The starting design is an antibody Fv set against a resolvase/invertase-type recombinase catalytic domain-containing protein from Dactylosporangium.

Target sequence: MDANLPPLRAVIYLRQMTHVAECAAHADRHGYDTVDTVHDPDGVLLQELLNRAMLGELDVIVTWDYAGLPHNTVPRVELVEQSR

Starting Fv: VH: DVQLQESGPSLVKPSQTLSLTCSVTGDSVTRFYWSWIRKFPGNRLEYMGYVNWDGGTFYNPSLKSRISITRDTSKNQYYLDLNSVTTEDTATYYCANKAFAYWGQGTLVTVSA VL: DIVLTQSPATLSVTPGNSVSLSCRASQSVSSLLHWYQQKSHESPRLLIKAASTLLSGIPSRFSGSGSGTDFTLSINSVETEDFGMYFCQQLSNLPFTFGGGTKLEIK

Here is the predicted structure of the unmutated complex.
Amino acid sequence: MDANLPPLRAVIYLRQMTHVAECAAHADRHGYDTVDTVHDPDGVLLQELLNRAMLGELDVIVTWDYAGLPHNTVPRVELVEQSR
Amino acid sequence: DVQLQESGPSLVKPSQTLSLTCSVTGDSVTRFYWSWIRKFPGNRLEYMGYVNWDGGTFYNPSLKSRISITRDTSKNQYYLDLNSVTTEDTATYYCANKAFAYWGQGTLVTVSA
Amino acid sequence: DIVLTQSPATLSVTPGNSVSLSCRASQSVSSLLHWYQQKSHESPRLLIKAASTLLSGIPSRFSGSGSGTDFTLSINSVETEDFGMYFCQQLSNLPFTFGGGTKLEIK
């Protein structure tokens, strides 16, 4: 990450909060500015989160293992379980 | 502030490759997606494609056999190559950042014998 | 591809009057629609993002409304610098298609 640019704005997205600490630690290690943590057990907040990403209102979505998020596409998505 | 500037030739012959550079300041080409758009005579805009934060690309299916978008992270530039051009590729070419808040000034490319 | 149909194609207005420009999508784009102004020999200028959010530095006489398939750009009390082309763009599905434009011209 370029030291002269603002940190990437991250949102932690979890269907279950079991691994929230691991996701927060991941964001901290990468120097992200975690601007929100979304607990979405029913999946009803997902589309609005993806819309915000498409509009450039957040930079990266950090999640533990939720495979229903797009990967390597316009929204940047990082699965913490896979990056360990 | 983010600034984008297109550069490249203004005249290209049919069957050749049209090659353009977008130079970026105020942000990094490794962050988000970076787009190419063109405007034909008659005011029709066409989204051509992007290069993403990880180097992945999207190409409009209307162009996918002819288009390539690449980047050089050390120069903070990204590029458009459009091969096998015809006069129908005559247009003003723009680069634009994420969410299309910043656009280059555009460069007119004429395809003519 | 999602088709965006803008109407009218040309809109003649006397400065000081108000206008509305229409953009209709062939399928829902939720609120993922941008409005642009483009004057001759200039690049597009983003006016409204996400259907209704006015960008910083854009005069408050511009506003946007709508969601799904039907969107409106409104200009209250048109000024002479507002004449030019207006485009909508959807960001719901790739490719991020544009409308055909509305030309705003002096009556």

All structures and binding outcomes here are computed predictions, not measurements. Binder residues carry H: (heavy) or L: (light), target residues have no prefix, and numbering is sequential along each chain.

The light chain and H:Ala99 cover a target helix bearing Asn51, Met54 and Leu55. Among the target's loops, H:Arg31 lies along Leu5 and Leu8, H:Tyr33 and H:Tyr50 meet Val74, and H:Lys98 forms a salt bridge with Asp59. Each mutant is made from, and compared with, the current lead, initially this design.

What does H:Gly26→Ser do, where the glycine only grazes Leu5? Predicted binding is about the same, and the substitution is not kept. Serine remains just as peripheral.

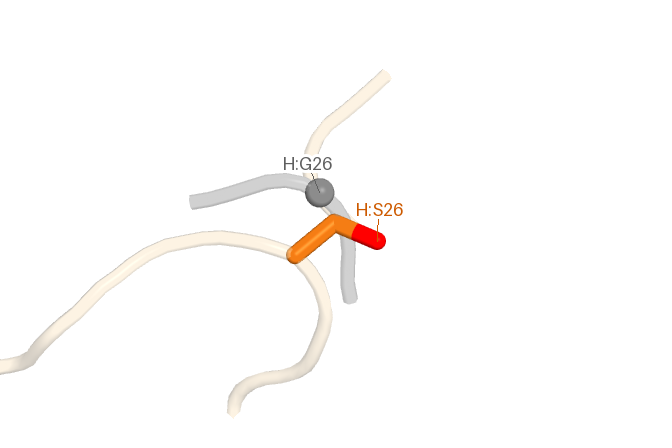
H:Gly26→Ser, with old side chains gray and new ones orange; target residues, blue elsewhere, are too distant to appear. The close-ups each come from a single predicted structure, whose polar contacts are dashed; the text goes by what most predictions agree on, which may be fewer bonds.

What about H:Phe32→His, where the ring rests against Asp59? The predicted effect is positive, and this becomes the current lead. Histidine keeps the contact and adds a hydrogen bond to Asp59, suggesting that a polar ring suits the carboxylate better.

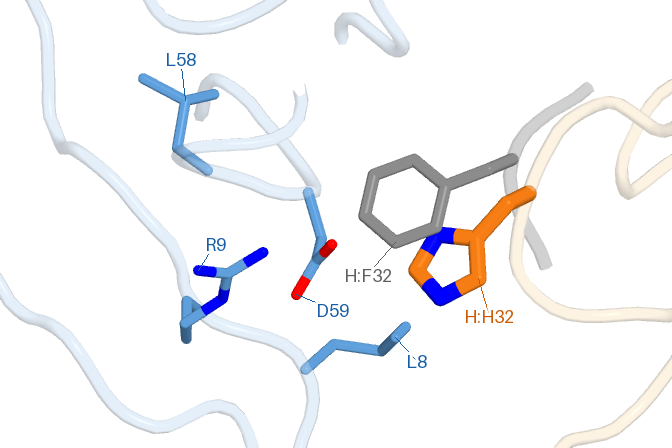
H:Phe32→His beside Leu8, Arg9, Leu58 and Asp59.

How do H:Tyr33→Arg and L:Leu91→Phe fare, when the tyrosine lies on Val74 and the leucine brushes Met54? The mutant is predicted to bind worse. Arginine hydrogen-bonds to the Val74 backbone and phenylalanine meets Met54 and Leu55, but H:His32 and H:Lys98 lose their packing against Asp59 and Gly56. Those losses may outweigh the gains.

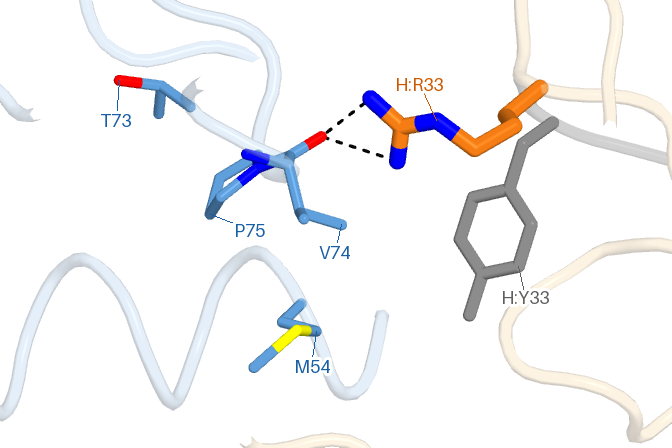
H:Tyr33→Arg beside Met54, Thr73, Val74 and Pro75.

What follows from L:Ser92→Pro, at the fringe of Met54? The predicted effect is negative. Proline stays marginal, while H:Arg31 gains a backbone hydrogen bond with Arg76 and H:Lys98 leaves Gly56. A stiffer loop may shift the overall fit.

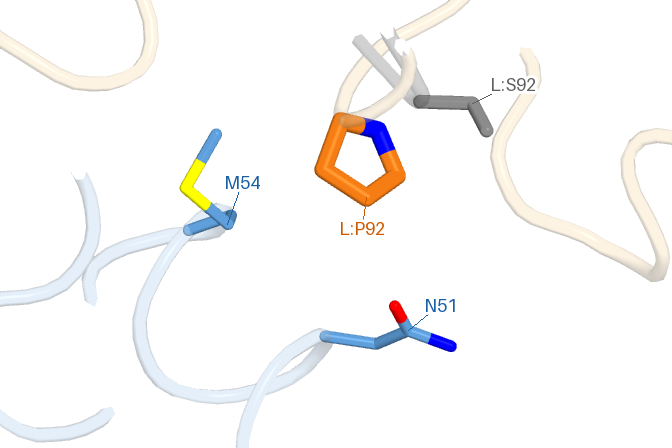
L:Ser92→Pro near Asn51 and Met54.

What if H:Thr30→Ile, H:Arg31→Asp and L:Phe96→Val come together? The threonine has no lasting contact, the arginine touches Leu5 and Leu8 and hydrogen-bonds to the Pro6 backbone, and the phenylalanine covers Met54. Predicted binding is far worse, and the Fv cannot be placed reliably. Shortening two contacting side chains is a plausible cause.

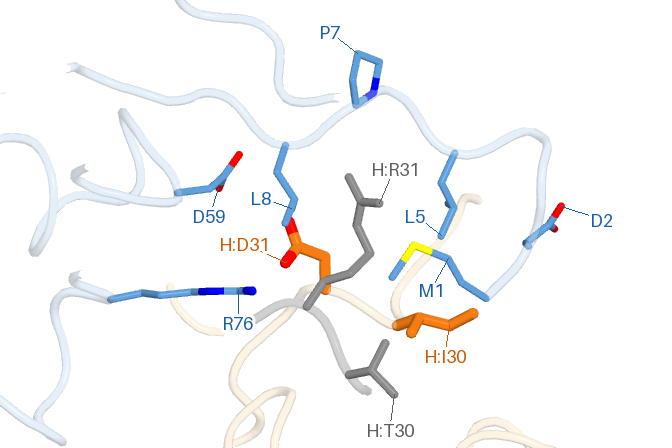
H:Arg31→Asp and H:Thr30→Ile overlaid on the earlier pose, near Leu5, Leu8, Asp59 and Arg76.

And H:Asp27→Arg, H:Tyr50→Asp and L:Ser92→Asn? The tyrosine presses on Val74, while the aspartate and serine skim Leu5 and Met54. The predicted effect is strongly negative, leaving the binding geometry uncertain. A carboxylate probably suits nonpolar Val74 poorly, though that substitution is not isolated.

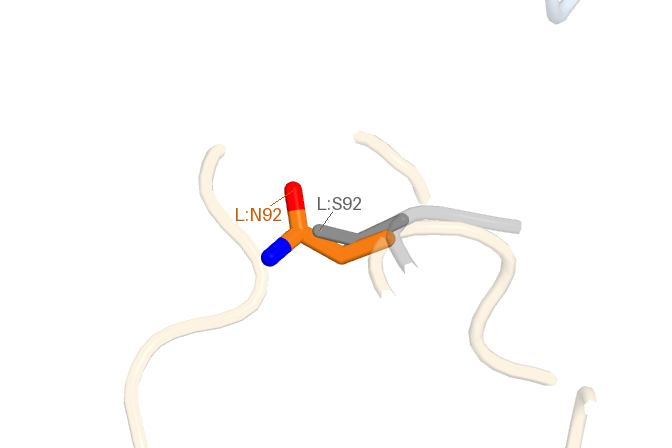
L:Ser92→Asn overlaid on the earlier pose, with no target residue in range.

What comes of H:Gly26→Tyr, H:Thr30→Ser and L:Leu94→Ser? The glycine grazes Leu5, the threonine has no regular partner, and the leucine brushes Val74. This mutant is predicted to bind better, and all three substitutions carry forward. H:Tyr26 hardly reaches Leu5, H:Ser30 stays free, and L:Ser94 skims Asn72, so the contacts do not explain the gain.

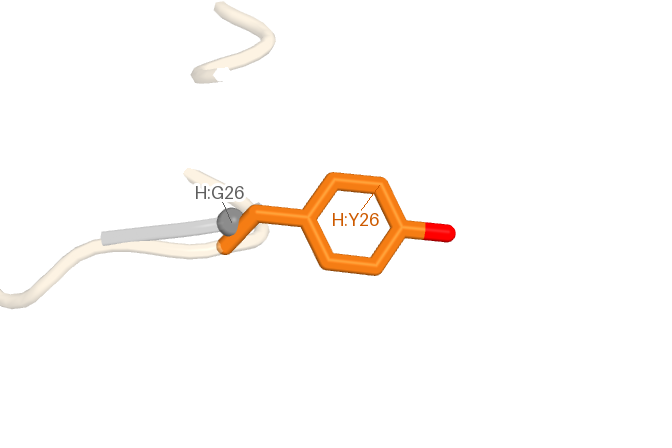
H:Gly26→Tyr, with no target residue near enough to draw.

How do H:Asp27→Thr, H:His32→Val and H:Ala99→Phe compare? The originals brush Leu5, rest on Asp59 and sit against Leu55, respectively. The mutant is predicted to bind much worse. Threonine stays marginal and phenylalanine meets Leu55 and Gly56, but valine loses Asp59, H:Lys98 leaves Gly56, and L:Phe96 loses a contact with Val74. Removing one ring and wedging in another may unsettle the interface.

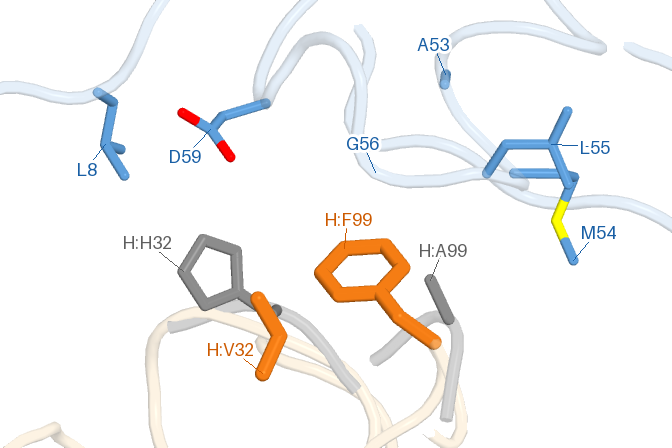
H:Ala99→Phe and H:His32→Val with Leu8, Leu55, Gly56 and Asp59.

What happens with H:Arg31→Thr, L:Ala50→Ser and L:Leu91→Phe? The arginine holds Leu5, Pro6 and Leu8, the alanine meets Leu55, and the leucine grazes Met54. Predicted binding falls sharply, with no dependable arrangement of the complex. Threonine may lack arginine's reach, although either light-chain substitution could contribute.

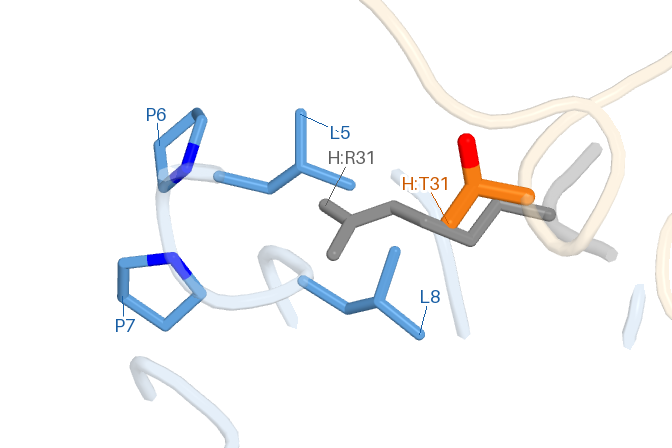
H:Arg31→Thr overlaid on the earlier pose, beside Leu5, Pro6, Pro7 and Leu8.

What does H:Asp27→Glu do, at the edge of Leu5? Its predicted effect is negative. Glutamate is equally peripheral, yet H:His32, H:Lys98 and H:Ala99 lose their packing against Asp59, Gly56 and Leu55. The effect seems indirect, perhaps acting through loop shape.

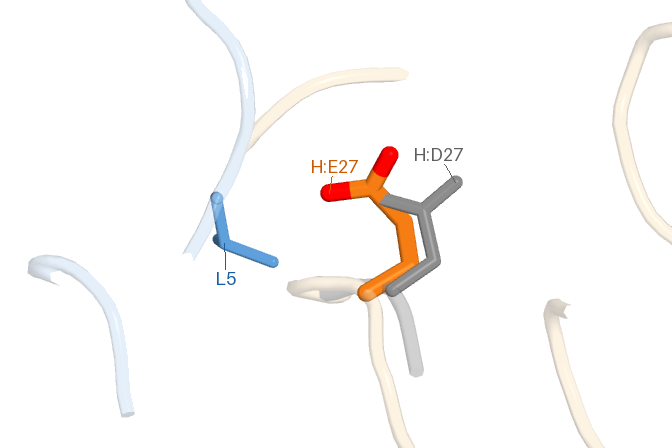
H:Asp27→Glu next to Leu5.

How about L:Ser30→Asp and L:Leu91→Tyr, where the originals lightly touch Asn51 and Met54? The pair is predicted to bind far worse, and no trustworthy placement emerges. Added charge or bulk may fit poorly against the helix.

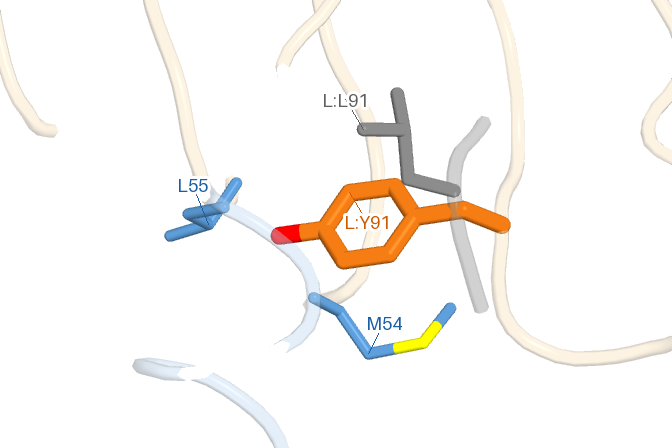
L:Leu91→Tyr beside Met54 and Leu55.

What results from H:Lys98→Arg and L:Phe96→Ile? The lysine lies on Gly56 near the like-charged Arg9, and the phenylalanine spans Met54 and Val74. The predicted effect is strongly negative. Arginine, still near Arg9, bonds to the Gly56 backbone and forms a salt bridge with Asp59, and L:Leu91 settles on Met54. However, isoleucine makes no lasting contact and H:Ala99 leaves Leu55, suggesting that the polar gains cannot repay the lost hydrophobic packing.

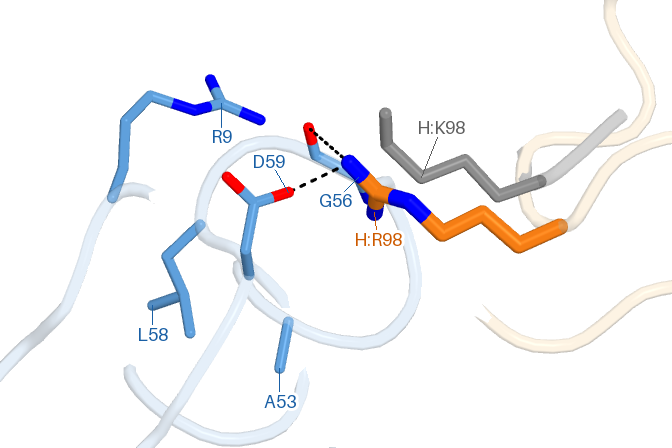
H:Lys98→Arg with Arg9, Gly56 and Asp59.

And H:His32→Phe with H:Lys98→Asn, replacing residues that rest on Asp59 and Gly56? This mutant is predicted to bind worse. Phenylalanine touches Leu8 and Asp59, asparagine scarcely reaches Gly56, and H:Ala99 loses Leu55. Acidic Asp59 may be left short of complementary partners.

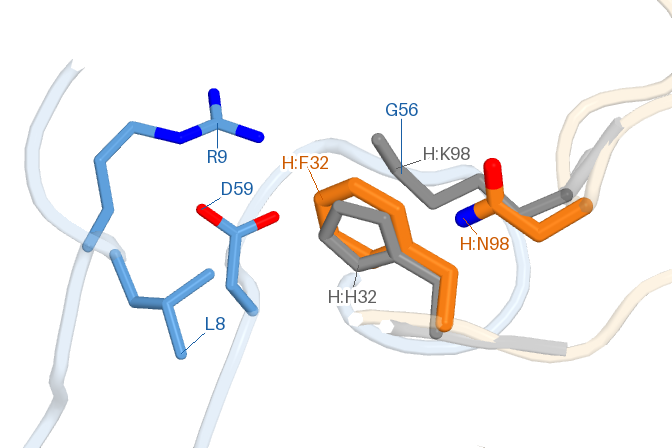
H:His32→Phe and H:Lys98→Asn with Leu8, Arg9, Gly56 and Asp59.

What do H:Tyr33→Trp and H:Asp54→Glu bring, when the tyrosine lies on Val74 and the aspartate has no stable contact? The predicted effect is positive, making this the current lead. Tryptophan spans Met54 and Val74, while glutamate stays free. H:Trp53 gains Pro75 and H:Arg31 a backbone hydrogen bond with Arg76, though H:His32, H:Lys98 and L:Phe96 loosen from Asp59, Gly56 and Val74. The broader ring plausibly covers the nonpolar patch better, but neither substitution is tested alone.

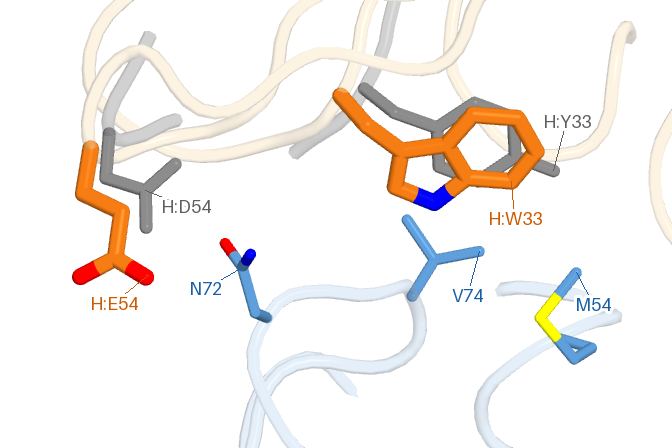
H:Tyr33→Trp and H:Asp54→Glu with Met54, Asn72 and Val74.

How do H:His32→Tyr, L:Leu32→Ile and L:Lys49→Glu fare? The histidine now only brushes Leu8 and Asp59, the leucine covers Asn51 and Leu55, and the framework lysine skims Leu55 and Glu57. Predicted binding is much worse. Tyrosine rests on Leu8 and Asp59 and isoleucine keeps leucine's partners, but glutamate sits near Glu57, and the recently gained Pro75 and Arg76 contacts vanish. Charge repulsion is a likely contributor.

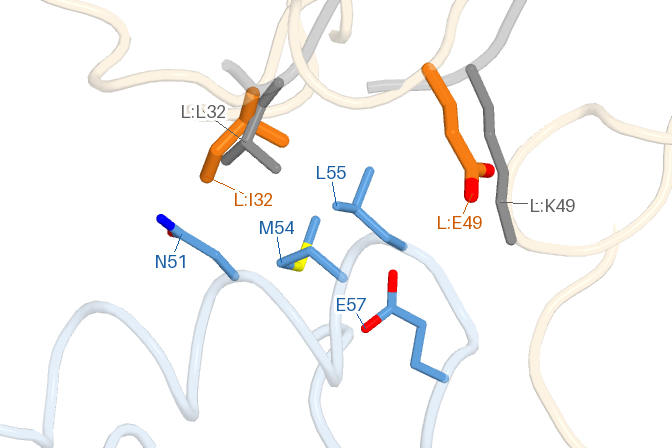
L:Leu32→Ile and L:Lys49→Glu with Asn51, Met54, Leu55 and Glu57.

What about H:Asp27→Glu, H:Arg31→Gln and L:His34→Ser? The aspartate and histidine graze Leu5 and Leu55, while the arginine engages Leu5, Pro6, Leu8 and Arg76. The predicted effect is strongly negative. Glutamine retains only Leu8, and the other two lose touch, although H:His32 regains Asp59 and H:Asn52 bonds to the Asn72 backbone. Losing arginine's contacts probably adds to the cost seen earlier for H:Asp27→Glu.

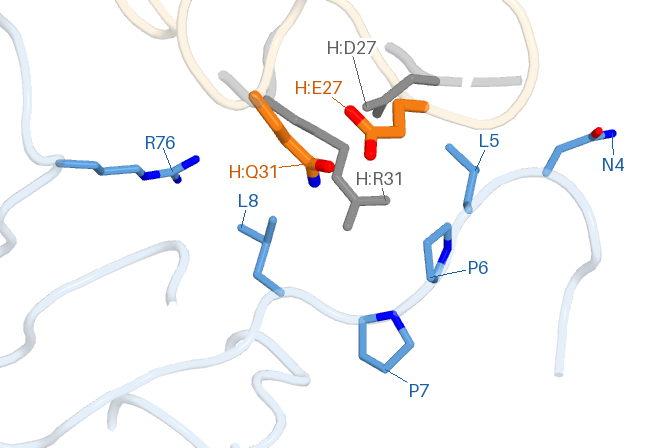
H:Arg31→Gln and H:Asp27→Glu with Leu5, Pro6, Leu8 and Arg76.

The best design overall carries H:Gly26→Tyr, H:Thr30→Ser, H:Phe32→His, H:Tyr33→Trp, H:Asp54→Glu and L:Leu94→Ser. It is predicted to bind far better than the start, with a confidently modelled interface.

Final Fv: VH: DVQLQESGPSLVKPSQTLSLTCSVTYDSVSRHWWSWIRKFPGNRLEYMGYVNWEGGTFYNPSLKSRISITRDTSKNQYYLDLNSVTTEDTATYYCANKAFAYWGQGTLVTVSA VL: DIVLTQSPATLSVTPGNSVSLSCRASQSVSSLLHWYQQKSHESPRLLIKAASTLLSGIPSRFSGSGSGTDFTLSINSVETEDFGMYFCQQLSNSPFTFGGGTKLEIK

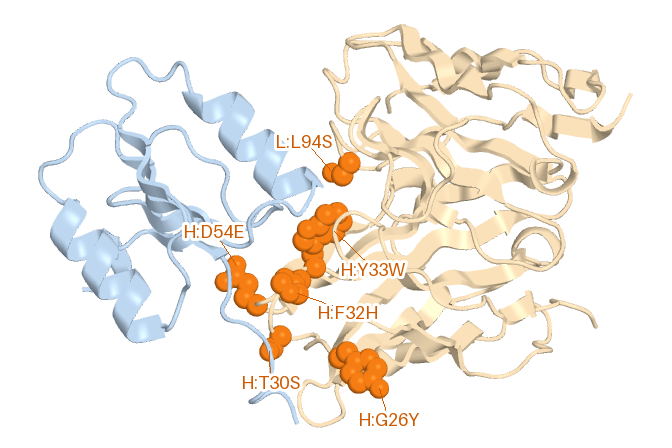
The final complex, target pale blue and binder pale orange, with side chains that differ from the start as orange spheres.

What does this target want from a binder? The predictions favor aromatic cover over Met54 and Val74, supplied by H:Trp33, H:Tyr50, H:Trp53 and L:Phe96, and aliphatic side chains around Leu55, supplied by H:Ala99, L:Ala50 and L:Leu32. They also favor the long H:Arg31 along Leu5 to Leu8 and the positive H:Lys98 opposite Asp59. H:His32 is the only gain traced to a single substitution, although its contact is faint in the final complex.

The predictions disfavor H:Glu27 and L:Pro92, even at the rim. With less certainty, since these come in combinations, they also argue against shortening H:Arg31, removing the aromatic cover, putting rings in place of L:Leu91 or H:Ala99, and setting an acidic side chain beside Glu57.